The target is the bacterial large ribosomal subunit protein uL22.

Target sequence: MTATAALRHLRMSPRKLRPLCNEVRGKKVGDAVSFLMACRRKAAVPLLKLVRSAVANADRKGGVDVDNLYIRELLCDQGVTMKRWLTRAKGSASPILKRSSHLKVVLDEFTQ

Starting nanobody: QVQLQESGGGLVQAGGSLRLSCAASGNIRSLYNRGWYRQAPGKEREFVAAILSSGRLYYADSVKGRFTISRDNAKNTVYLQMNSLKPEDTAVYYCASVSLLYWGQGTQVTVSS

This is the structural model for those sequences.
Amino acid sequence: MTATAALRHLRMSPRKLRPLCNEVRGKKVGDAVSFLMACRRKAAVPLLKLVRSAVANADRKGGVDVDNLYIRELLCDQGVTMKRWLTRAKGSASPILKRSSHLKVVLDEFTQ
Amino acid sequence: QVQLQESGGGLVQAGGSLRLSCAASGNIRSLYNRGWYRQAPGKEREFVAAILSSGRLYYADSVKGRFTISRDNAKNTVYLQMNSLKPEDTAVYYCASVSLLYWGQGTQVTVSS
């Protein structure tokens, strides 16, 4: 394991994040970053931030070729769900759920 | 000491073409994966294109079909051929490693209508 990064309490539901996590899990960092940078989905922004943080952590250790890193693990867990109330036209309220997520990435060197 | 140097920017009329170059020098083992990014005044820096050591290419939707990224391995130089230029393409164009750790100084591209 070369480096990790985490993003906790992200105000975005796992439902929007997991498809992109599945697309980039297992990729070399170059492919993952390029895919996320070309992707116009809002969920790509925090994932790119997460991956870039892990790359920077690996670079700070030294002795690592960052272009040879790959995403070994990418976890997207459900965080706290907050309730909000929407006033309906008939004088009653409906709940609105505000979901959150926790992200963790593990990078490793792709050797041999 | 890694250095990225862009060239080829300038002023061009809409519908015209430019070719940008990005030469890499120094300790360059981590610079085979390179990309182009641009920033217009008052806007966030955005992705344009990338070329990986595998040969795989990536493009932003806004430039697909108009821009072509390529590499000359012998010169360690990456190119961006920009065709059918629009005023919206006006920006400072930056070359960077795909890791986003190393950046060039940028070259101005201005597309007049």

All structures and outcomes here are computed predictions, and none has been tested in the lab.

The first mutant, N33Y+S99I, is predicted to bind much worse than the starting nanobody. Originally, Asn33 in the binder's CDR1 loop rests against target Asp67, while Ser99 in CDR3 only grazes target Val55, Val66 and Asp67. With both enlarged, the nanobody cannot be placed reliably, and this pair alone cannot show which mutation is responsible. The starting sequence remains the working design.

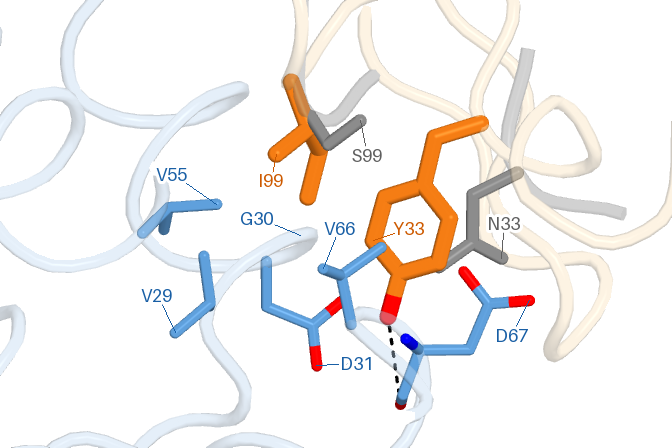
N33Y+S99I near target Val55, Val66 and Asp67, with old side chains in gray, new ones in orange and target residues in blue. Only one of the repeated predictions is pictured each time, with dashes for its possible hydrogen bonds; only those that persist from model to model count as bonds in the text.

L52K, in CDR2, sharply reduces predicted binding. Leu52 lies against target Gly30 and Asp31, whereas the lysine mutant has no dependable docking position. Although lysine could in principle pair with the aspartate, its long, charged side chain may fit poorly so close to the helix.

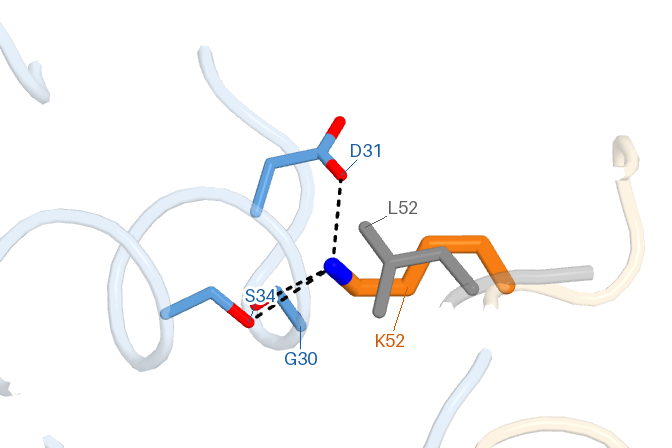
L52K beside target Gly30, Asp31 and Ser34.

S99R is predicted to diminish binding greatly. Serine's light touch on target Val55, Val66 and Asp67 gives way to an uncertain complex. Crowding a large, charged group against those valines plausibly costs more than the aspartate could repay.

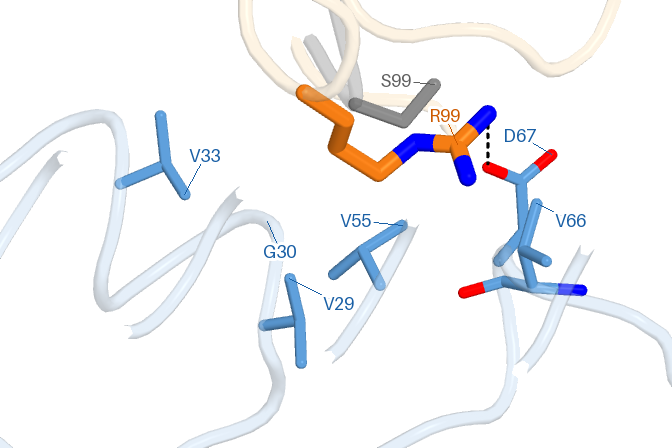
S99R with target Val29, Val33, Val55, Val66 and Asp67.

With N33R+S99P, predicted binding is far weaker. Both original residues sit by target Asp67, and no trustworthy arrangement emerges once they are replaced. Arginine's bulk or proline's constraint on the CDR3 backbone could be at fault.

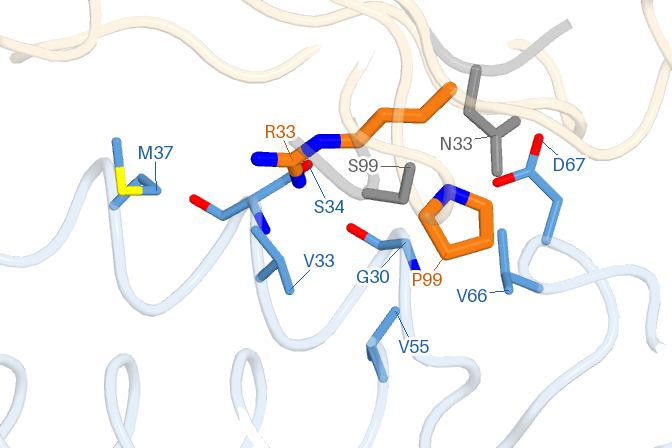
N33R+S99P laid onto the earlier design's pose, near target Val33, Val55, Val66 and Asp67.

S30K, in CDR1, leaves predicted binding essentially unchanged. Ser30 skims target Asp65, Val66 and Asp67, while the lysine forms a salt bridge with target Asp59. Such pairs often gain little where water competes for both charges, which may be the case here. The mutation is not kept.

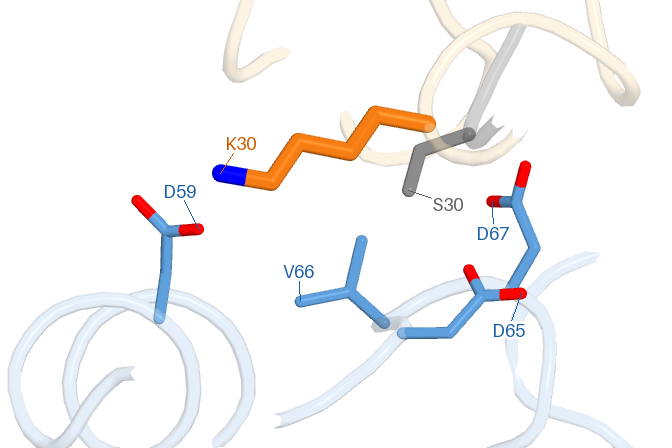
S30K with target Asp59, Asp65, Val66 and Asp67.

The CDR3 mutant L101K is predicted to bind much worse. Leu101 sits against target Val55, Asp59 and Val66. Lysine makes a salt bridge to Asp59 but gives up both valines. Elsewhere, despite some new contacts, binder Val98 loses target Val33 and binder Arg56 approaches the like-charged target Lys27. The new charge pair seems a poor trade for hydrophobic packing.

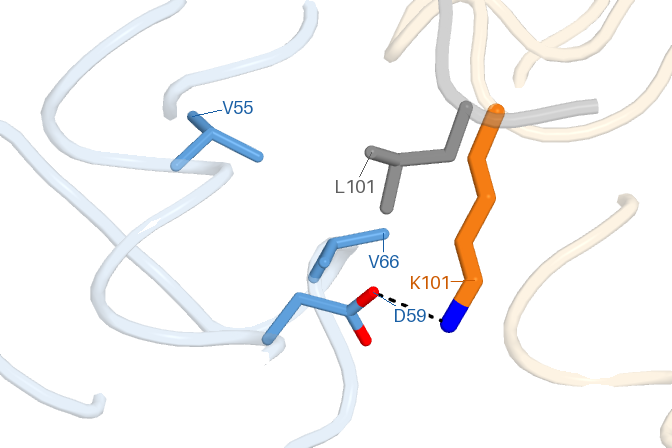
L101K beside target Val55, Asp59 and Val66.

Next door, L100W reduces predicted binding. Leu100 leans on target Arg52, and tryptophan keeps that contact while also reaching target Met37. The contacts alone do not explain the decline.

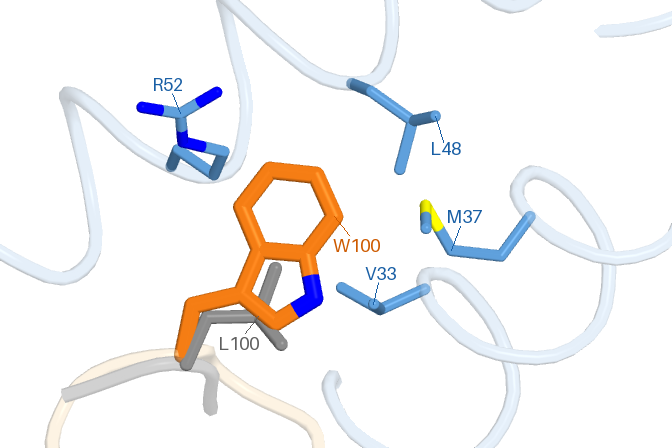
L100W with target Val33, Met37, Leu48 and Arg52.

Predicted binding falls steeply with Y58F+L101V. In CDR2, Tyr58 hydrogen-bonds to target Asp31 and lies against target Ser34 and Phe35. Phenylalanine lacks the hydroxyl, and valine shortens the reach of binder position 101. Either change could explain why the mutant finds no convincing placement.

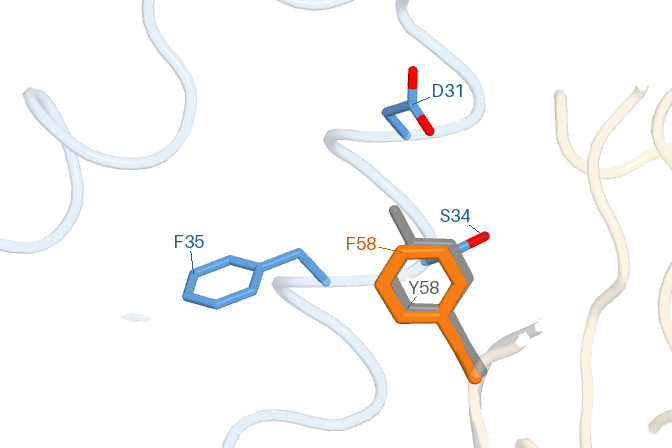
The Y58F mutation beside target Asp31, Ser34 and Phe35.

N33S is predicted to diminish binding. Asparagine touches target Asp67, but serine, probably too short, makes no lasting contact. Target Val33 also changes partners, from binder Val98 to Leu100.

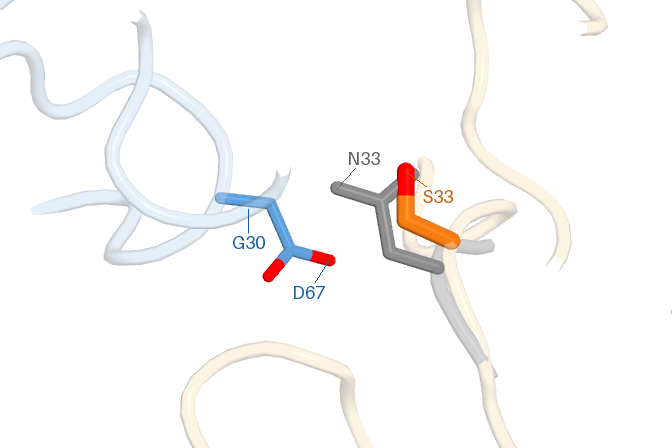
N33S near target Gly30 and Asp67.

The L101I mutant is predicted to bind worse. Isoleucine holds none of leucine's contacts with target Val55, Asp59 and Val66. The two are equal in size, but isoleucine branches nearer the backbone, so shape appears to matter here as well as hydrophobicity.

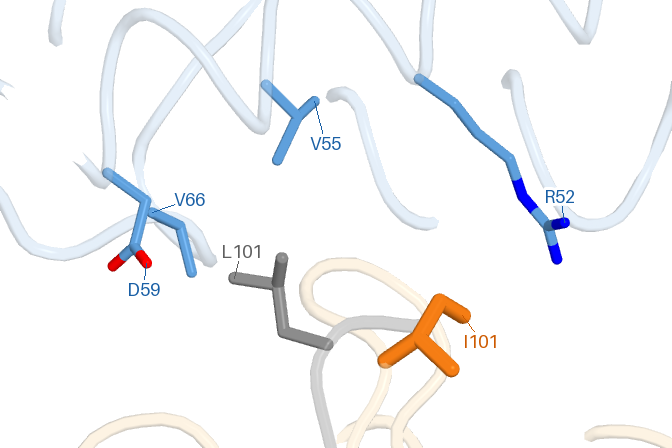
L101I with target Arg52, Val55, Asp59 and Val66.

With V98L, in CDR3, predicted binding is reduced. Val98 fits against target Gly30 and Val33, whereas leucine only brushes target Val33, Ser34, Met37 and Arg52. Binder Asn33 and Ser99 gain hydrogen bonds to target Asp67, but binder Tyr58, Leu100 and Leu101 all lose some packing, suggesting that leucine nudges the interface out of register.

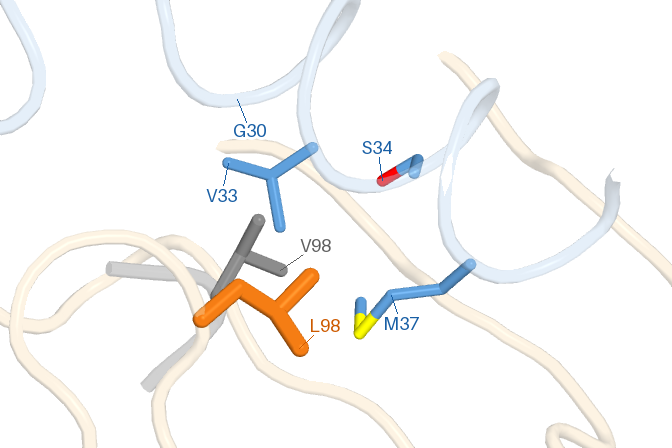
V98L beside target Gly30, Val33, Ser34 and Met37.

L101H lowers predicted binding. Histidine hydrogen-bonds to target Asp59 but loses leucine's hold on target Val55 and Val66. As with lysine, a polar link apparently cannot replace contact with the valines.

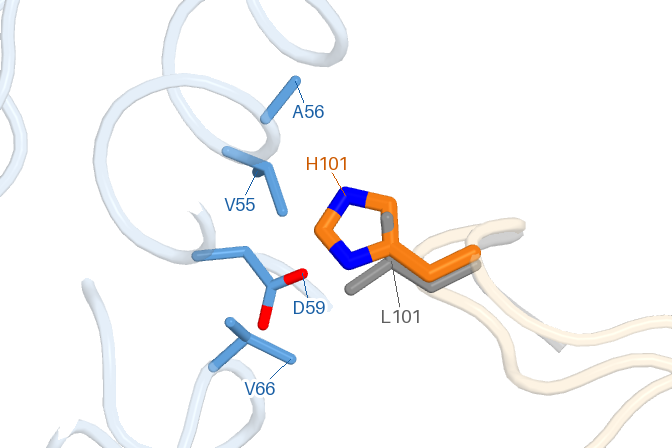
L101H with target Val55, Ala56, Asp59 and Val66.

On its own, N33Y is predicted to bind far worse. Where asparagine met target Asp67, the aromatic ring may be too bulky, and the model cannot settle on a complex. This mutation is enough to produce a loss like that of N33Y+S99I, leaving the effect of S99I unknown.

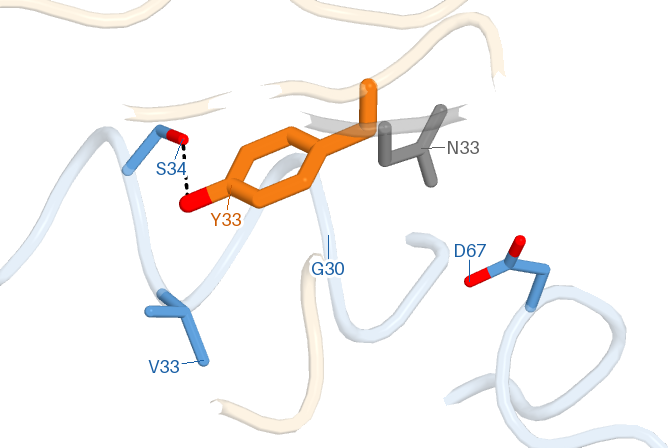
N33Y near target Gly30, Val33, Ser34 and Asp67.

Predicted binding is reduced by L100E. Glutamate keeps leucine's contact with target Arg52 and adds a salt bridge to it, while binder Asp61 comes against target Arg40. These gains do not account for the result, though the cost of stripping water from glutamate might.

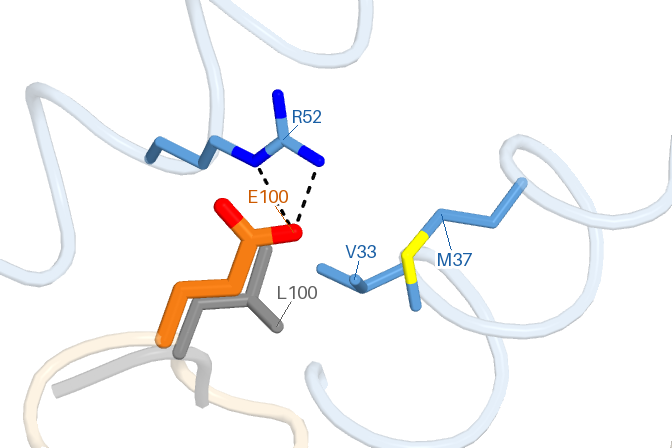
L100E with target Val33, Met37 and Arg52.

L52P is predicted to boost binding over the starting sequence. Proline retains leucine's contacts with target Gly30 and Asp31 and adds target Ser34. Around it, binder Ser54 gains a hydrogen bond to target Asp31, and binder Tyr58 reaches target Ala38. The compact ring may let CDR2 sit closer to the helix than leucine or lysine allows. This mutant becomes the working design.

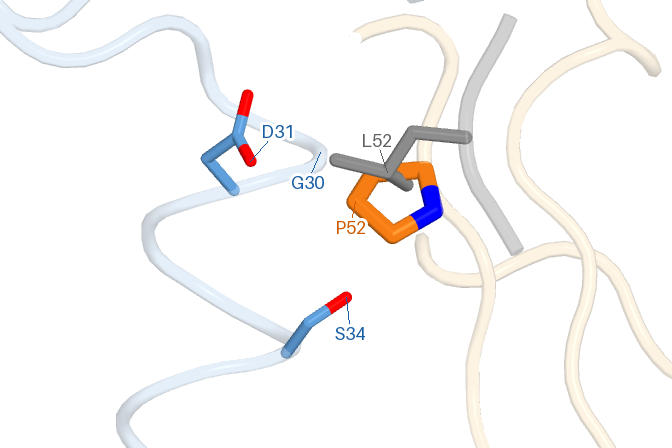
L52P beside target Gly30, Asp31 and Ser34.

Adding L31V, in CDR1, makes no appreciable difference to predicted binding. Leucine and valine both make only glancing contact with target Asp67, so little seems to depend on the choice. The working design keeps Leu31.

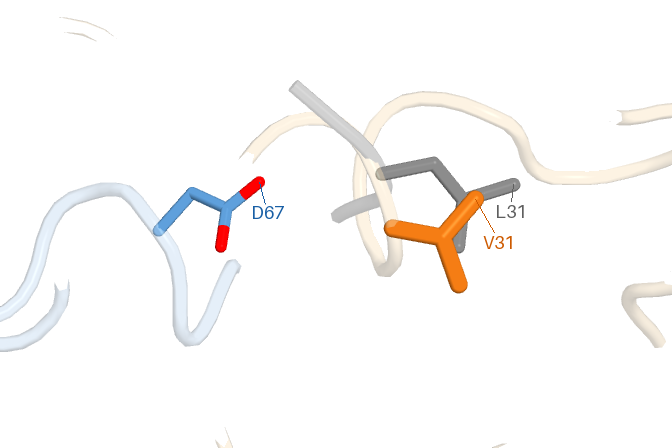
L31V near target Asp67.

With Y32P+V98I, predicted binding is improved. In CDR1, Tyr32 has no stable target contact, but proline settles against target Asp67 as binder Asn33 loses its packing there. Ile98 keeps valine's contact with target Val33 and exchanges target Gly30 for Met37. Unlike leucine, isoleucine preserves valine's branching near the backbone, which may suit this spot. Neither mutation is tested alone, so the credit cannot be divided, and both join L52P in the working design.

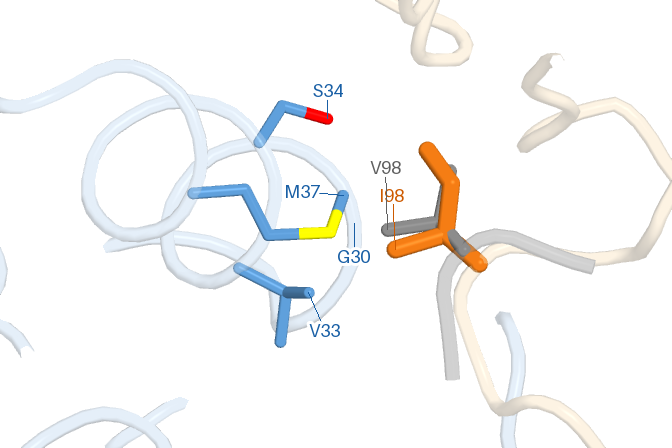
The V98I mutation with target Gly30, Val33, Ser34 and Met37.

The S99L mutant is predicted to bind better than that working design and is carried forward. Ser99 by now just grazes target Val55, whereas leucine nestles against target Val29, Val33 and Asp67. It probably fills a largely hydrophobic space that serine leaves empty and arginine suits poorly. The rest of CDR3 adjusts: Ile98 gains a backbone hydrogen bond to target Arg52, Leu100 moves from Arg52 to target Asp59, and Leu101 does the reverse.

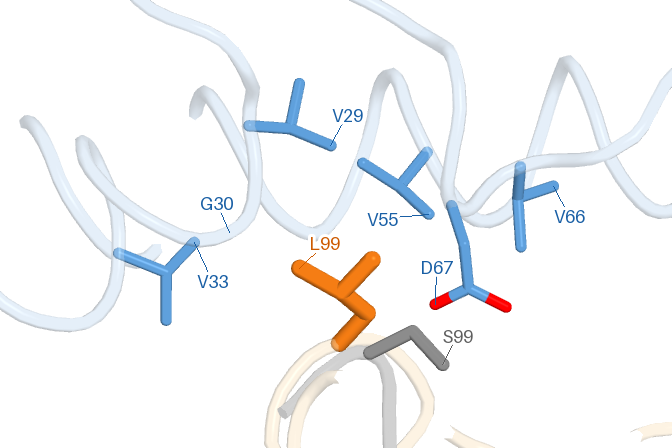
S99L among target Val29, Val33, Val55, Val66 and Asp67.

The best design overall carries Y32P+L52P+V98I+S99L. Its interface is modelled with confidence, and it is predicted to bind far better than the starting nanobody.

Final sequence: QVQLQESGGGLVQAGGSLRLSCAASGNIRSLPNRGWYRQAPGKEREFVAAIPSSGRLYYADSVKGRFTISRDNAKNTVYLQMNSLKPEDTAVYYCASILLLYWGQGTQVTVSS

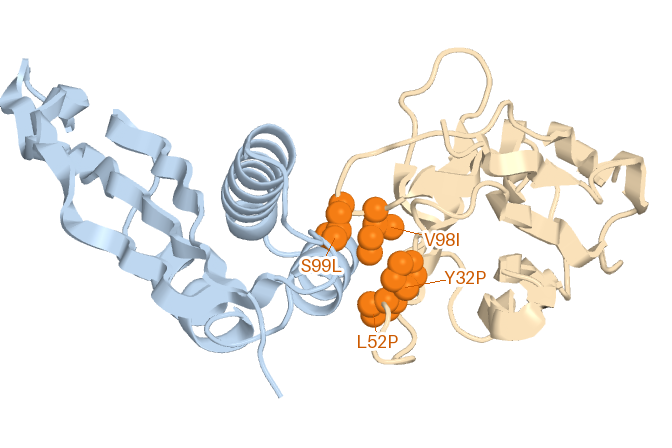
The final complex, with the target in pale blue, the binder in pale orange and the side chains of Y32P+L52P+V98I+S99L as orange spheres.

Against this target, the predictions favor a CDR3 of well-fitted aliphatic side chains. Binder Ile98 and Leu99 together cover target Val29, Val33 and Met37, while Leu100 and Leu101 lie along target Arg52, Val55 and Asp59. Shape counts: in the starting background, valine beats leucine at binder position 98, and leucine beats every replacement tried at 100 and 101. Framework aromatics extend the patch, with binder Tyr37 and Phe47 on target Met37, and binder Asp61 adds a salt bridge to target Arg40.

In the other loops, the predictions favor compact residues supported by hydrogen bonds. Binder Pro52 sits on the helix at target Gly30, Asp31 and Ser34, with binder Ser54 and Tyr58 both bonding to that aspartate. Target Asp67 is met by binder Pro32 and a hydrogen bond from Asn33, a position where both serine and tyrosine fare worse.

The changes to avoid are large aromatics at binder positions 33 and 100, and the charges tried at 52, 99, 100 and 101. None of the mutations that put a salt bridge at the mutated position improves predicted binding, while every improvement comes with added packing by nonpolar side chains.